User: The target is the S1 motif domain-containing protein from Photinus pyralis.

Target sequence: MDFNRILNKINAAGIGKERKLLKVHEMEVGKVYEIEKFKSIFNAYGRGIVCELTDHVAFFLPQRMAREINDETITQFNKLKMGVVLKQDIIDEGLPQIQLVPIETND

Starting nanobody, numbered sequentially: QVQLQESGGGLVQAGGSLRLSCAASGSIGSGAIATWYRQAPGKQREWVATMASVRYKLYASSVEGRFTLSRDNAKNTVYLQMNSLKPEDTAVYYCNLRLGGRDYWGQGTQVTVSS

Predicted starting complex, target first:
């Protein structure tokens, strides 16, 4: 058994690697939250999409957006640097305006 | 360490135009995310516009159609063109650049729109 592997496992547990959920009402309007990875999940209510953000934070896409993003699209999104933005907290119909945006990479 | 300098503010009559500049002291590349905010006296800071990339620009509904983002990578500068200015656009405008996971802020530039 590799000593370094054991030590890394112990230190990861001490750090607390669980991701906190970012809720829409906690988002800053206009701020681009950088996405490290998109993941599809499956539960009793069907398919959902989780955006893993920086600093061990997770954001669940609204179901209305998740329906439009299949697994092939997730694969393509994960090849890009992407972000999520809250454009407006509340609109006339009471839905927040959330948008996915590509971010250019520095070469 | 990146330093930002906003410029281009001033006094203008309603219906007029101004172009704000946000100049960085070092190379920002094409990957920097630029965001403009504004704050009027006694009010909370308000989002104005975000350039997530050259192709993806987002605007608050109050300024869409009147304000336009652009950038000049050779000059490490992001611009906010403000047309059809209204008295309610009066505020100190702040530029934020997010680069390499860090946020950089300028000092702000005053825009005053008289009727």

Reply: All structures and binding outcomes here are predictions, and none comes from measurement.

User: What happens with T35->R and S53->N in the nanobody?

Reply: T35 in CDR1 only grazes target G30, while S53 in CDR2 rests against target E104. The pair is expected to enhance affinity greatly and becomes the baseline. R35 forms a salt bridge with target E28 and packs against target K31; N53 keeps the E104 contact and hydrogen-bonds to the target's P102 backbone. Longer polar side chains probably reach new partners, though this mutant cannot divide the credit.

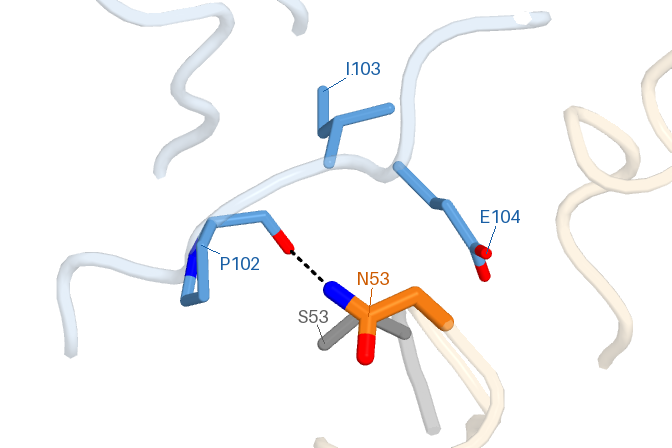
S53->N near target P102, I103 and E104, with the old side chain gray, the new one orange and target residues blue. Each close-up shows one of several predicted models, with close polar atoms joined by dashes; the text goes by what most predictions agree on, which may be fewer bonds.

User: What about K57->I?

Reply: K57 in CDR2 has no lasting contact with the target. The change is expected to enhance affinity, so it joins the baseline. I57 makes no steady contact either, but binder A52 trades target V101 for I103 and gains a backbone hydrogen bond with target E104. Other contacts are lost, and any benefit seems indirect.

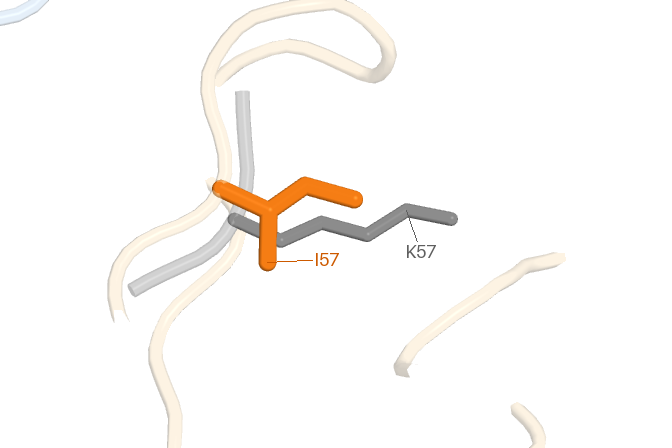
K57->I, with no target residue close enough to draw.

User: And S30->R with L58->M?

Reply: S30 in CDR1 hydrogen-bonds to target T105 and N106; L58 in CDR2 lies against target V85, K87 and V101. Together the changes are expected to reduce affinity. M58 adds target Q99, but R30 loses the T105 bond and binder A52 loses its E104 bond. Either change could be responsible.

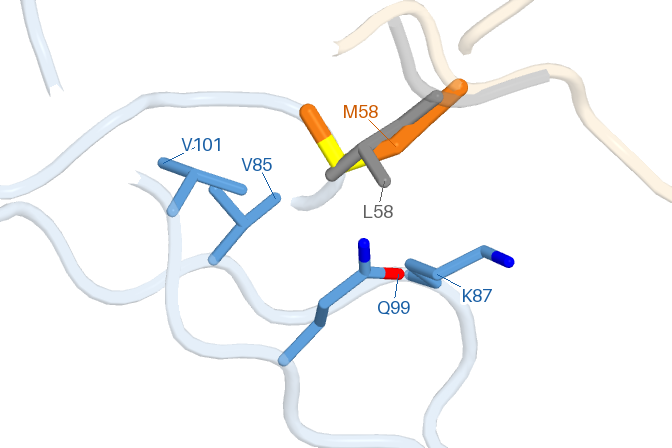
L58->M beside target V85, K87, Q99 and V101.

User: How do T50->L and A52->M fare?

Reply: In CDR2, T50 hydrogen-bonds to the target's G30 backbone, and A52 touches target I103 while pairing backbones with E104. A large reduction in affinity is expected. No reliable binding arrangement emerges, so new contacts are unknown. Leucine lacks threonine's hydroxyl, and methionine may crowd the site.

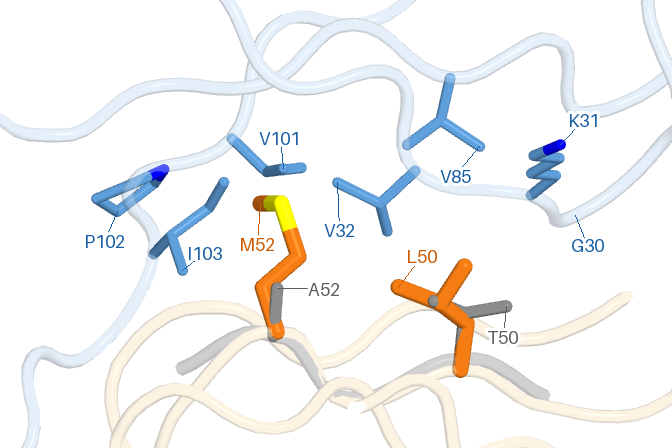
T50->L and A52->M laid onto the baseline pose, near target G30, V32, V101 and I103.

User: What about N53->W with L58->D?

Reply: N53 sits against target P102, and L58 covers target V85, K87 and V101. This mutant is expected to reduce affinity sharply. Its placement is uncertain. Tryptophan could be too bulky, or aspartate could suit the two valines poorly.

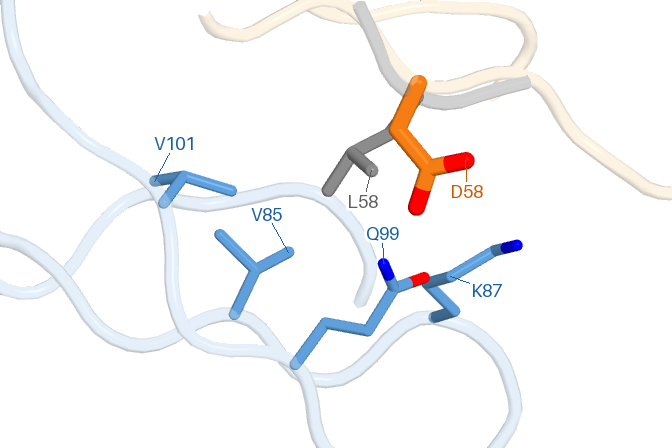
L58->D laid onto the baseline pose, near target V85, K87, Q99 and V101.

User: What does R35->T do alone?

Reply: R35 pairs with target E28 and leans on target K31. Reverting it is expected to reduce affinity greatly. T35 only brushes target G30, lacking the reach and charge for the salt bridge. This isolates arginine as a major contributor to the baseline.

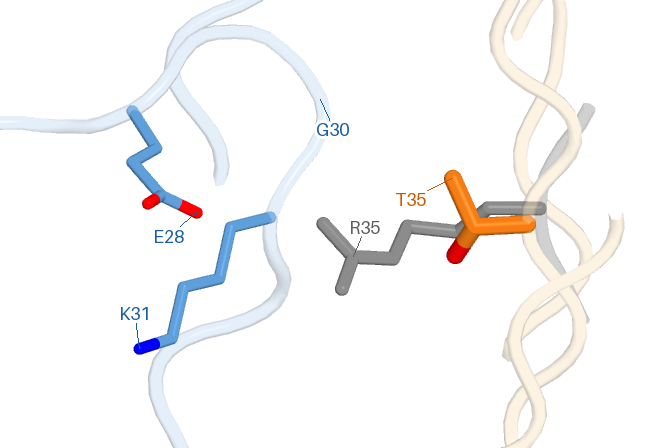
R35->T beside target E28, G30 and K31.

User: And Y56->N?

Reply: Y56 in CDR2 lies across target V101 and P102. The expected effect is reduced affinity. N56 retains only P102, and binder S30 and G31 lose their bonds to target N106. The ring probably covers this nonpolar patch better than a small amide.

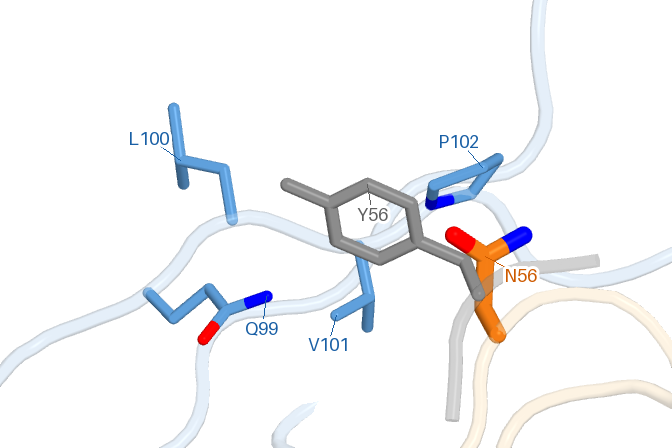
Y56->N beside target Q99, V101 and P102.

User: How does R35->K compare?

Reply: The baseline arginine engages target E28 and K31. Lysine is expected to reduce affinity substantially. It barely reaches target E28, G30 and K31, so positive charge alone seems insufficient. Arginine's longer reach and broad, hydrogen-bonding tip likely matter.

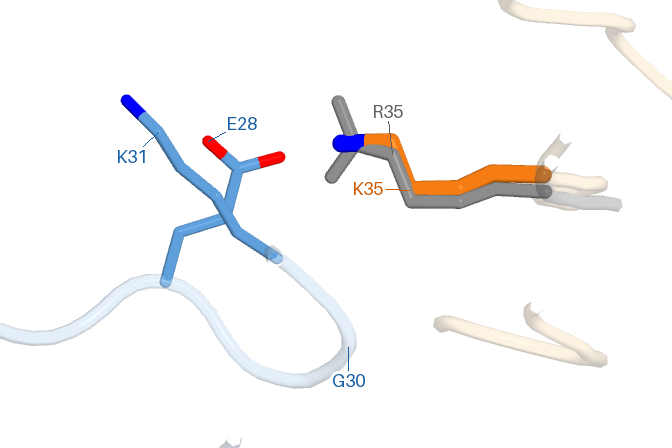
R35->K beside target E28, G30 and K31.

User: What about S30->H?

Reply: S30 bonds to the target's T105 backbone and, through its own backbone, to N106. Affinity is expected to stay about the same, and the baseline keeps serine. H30 rests against target E104 and N106, so packing may compensate for the lost hydrogen bonds.

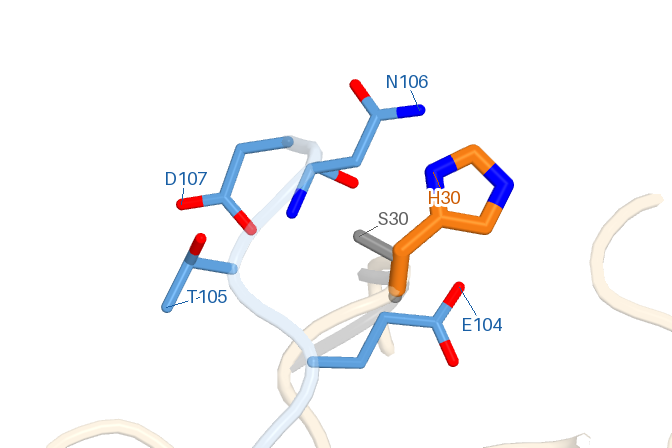
S30->H beside target E104, T105 and N106.

User: And S30->D with A52->E?

Reply: S30 holds target T105 and N106, while A52 meets target I103 and E104. These changes are expected to reduce affinity severely. The complex cannot be modelled with confidence. Both add negative charge near target E104, so repulsion is plausible, as is crowding at binder position 52.

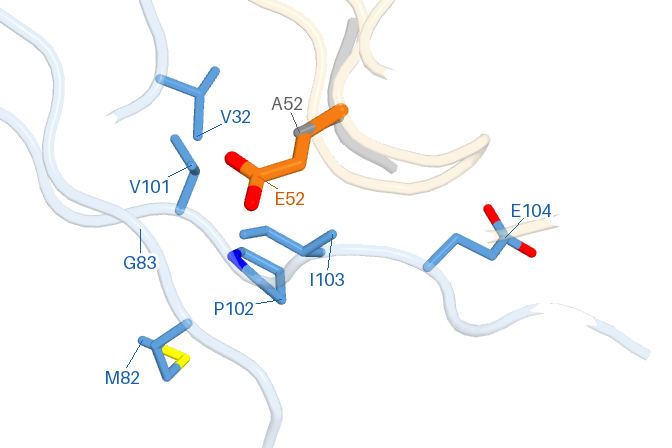
A52->E laid onto the baseline pose, near target V32, V101, I103 and E104.

User: What happens with S30->Y and L58->N?

Reply: S30 bonds to target T105 and N106; L58 contacts target V85, K87 and V101. Affinity is expected to be greatly reduced, and no dependable pose is found. Since position 30 tolerates histidine, losing the nonpolar leucine is a reasonable suspect, but tyrosine cannot be ruled out.

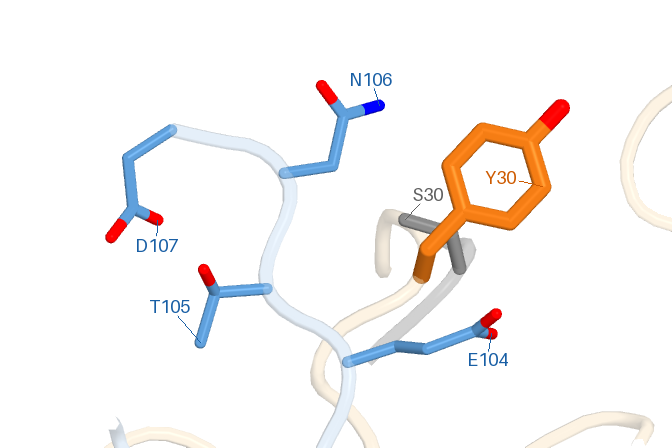
S30->Y beside target E104, T105, N106 and D107.

User: What about V54->N?

Reply: V54 in CDR2 hydrogen-bonds through its backbone to target E104. The change is expected to reduce affinity. N54 scarcely meets E104, and binder S30 and G31 lose their bonds to the target's T105–N106 stretch. Valine may help by holding the loop's shape.

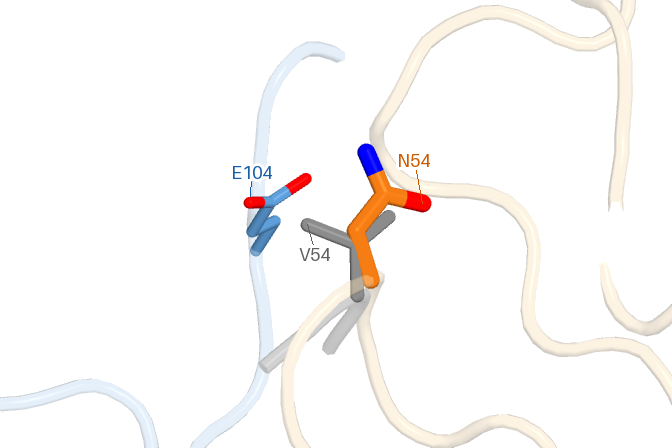
V54->N beside target E104.

User: And A52->W with Y56->I?

Reply: A52 adjoins target I103 and E104, and Y56 covers target V101 and P102. The combination is expected to reduce affinity markedly. No trustworthy arrangement results. Tryptophan may not fit where the backbones meet, and isoleucine removes the aromatic ring; their effects cannot be separated.

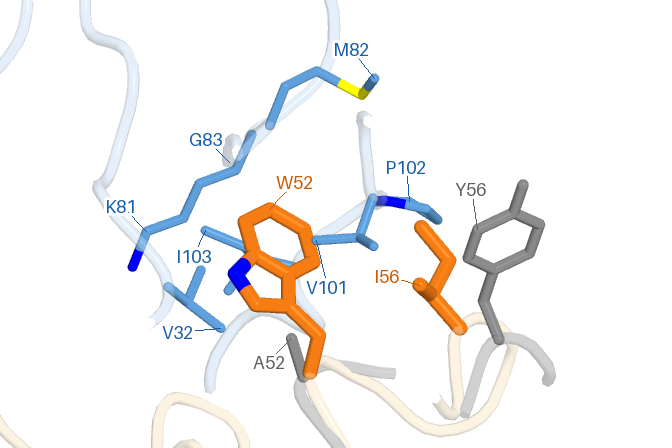
A52->W and Y56->I laid onto the baseline pose, near target V32, V101, P102 and I103.

User: What does R98->Q do?

Reply: R98 in CDR3 sits near target K31, another positive charge. Glutamine is expected to enhance affinity and enters the baseline. Q98 packs against target V32 and hydrogen-bonds to its backbone. Binder D103 gains a salt bridge with K31, although it also approaches the like-charged target E28. Relieving repulsion probably lets CDR3 settle against the target.

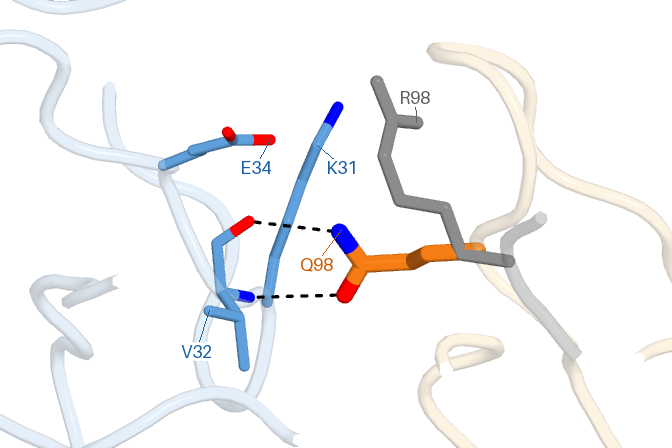
R98->Q beside target K31, V32 and E34.

User: What about I28->L with R35->T?

Reply: Binder I28 in CDR1 makes no persistent contact, whereas R35 engages target E28 and K31. A steep reduction in affinity is expected. L28 also stays clear of the target, and T35 only skims target G30. Given the earlier reversion, losing arginine is probably explanation enough.

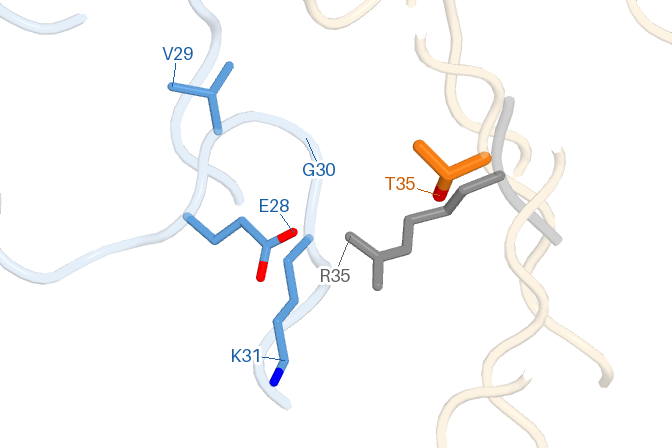
R35->T beside target E28, V29, G30 and K31.

User: And R35->Y?

Reply: R35 supplies a salt bridge to target E28 and packing against K31. Tyrosine is expected to reduce affinity. It lies against target G30 and K31 and bonds to the V32 backbone, but both binder position 35 and binder R45 lose their salt bridges to E28. Its new contacts may explain why the predicted loss is milder than with threonine or lysine.

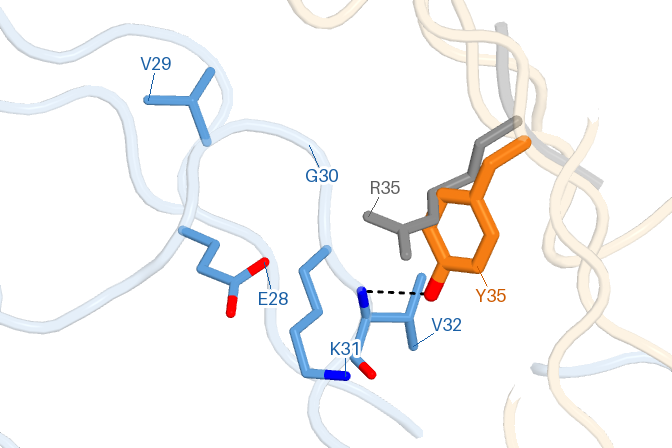
R35->Y beside target E28, G30, K31 and V32.

User: How does A52->G fare?

Reply: In this baseline, A52 touches target V101 and I103 and pairs backbones with E104. Removing its methyl group is expected to reduce affinity. G52 keeps the backbone bond but loses the packing, and binder N53 and V54 lose their bonds to E104. Alanine likely fills a small space and steadies the loop.

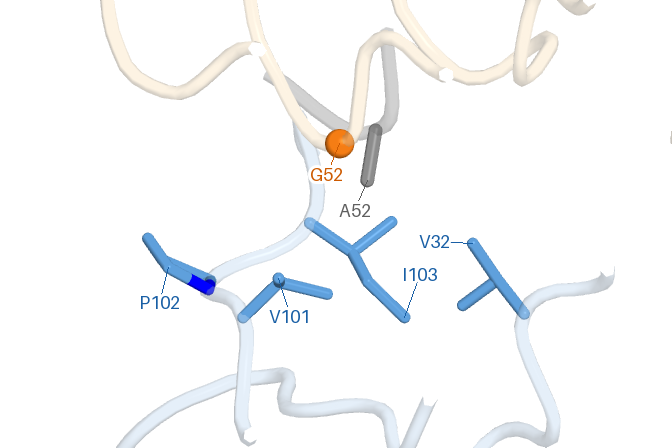
A52->G beside target V32, V101, P102 and I103.

User: Which design is best overall?

Reply: The baseline carrying T35->R, S53->N, K57->I and R98->Q has a confidently modelled interface and is expected to enhance affinity greatly over the start.

Final sequence: QVQLQESGGGLVQAGGSLRLSCAASGSIGSGAIARWYRQAPGKQREWVATMANVRYILYASSVEGRFTLSRDNAKNTVYLQMNSLKPEDTAVYYCNLQLGGRDYWGQGTQVTVSS

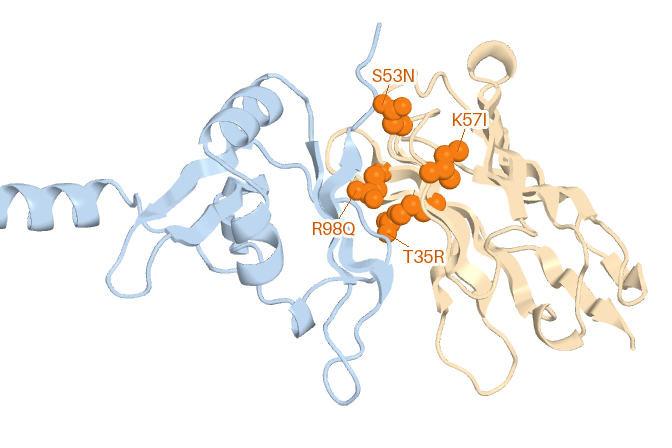
The final complex, with the target pale blue, the binder pale orange and side chains that differ from the start as orange spheres.

User: What does this target want from a binder?

Reply: Along the target's E28–V32 loop, the predictions favor arginine at binder position 35 and neutral, polar glutamine at 98. Framework residues Y37, R45 and W47, along with T50, also contact this loop, though none is changed alone.

Around target V85 and V101–E104, they favor a small alanine at binder position 52, valine at 54, an aromatic tyrosine at 56 and, less certainly, nonpolar leucine at 58. Isoleucine at 57 appears to help indirectly, N53's own contribution is unresolved, and position 30 accepts serine or histidine.

They disfavor threonine, lysine or tyrosine at 35, arginine at 98, glycine at 52, and asparagine at 54 or 56. Larger or acidic residues at 52 and polar ones at 58 also look risky, although that evidence comes only from paired changes.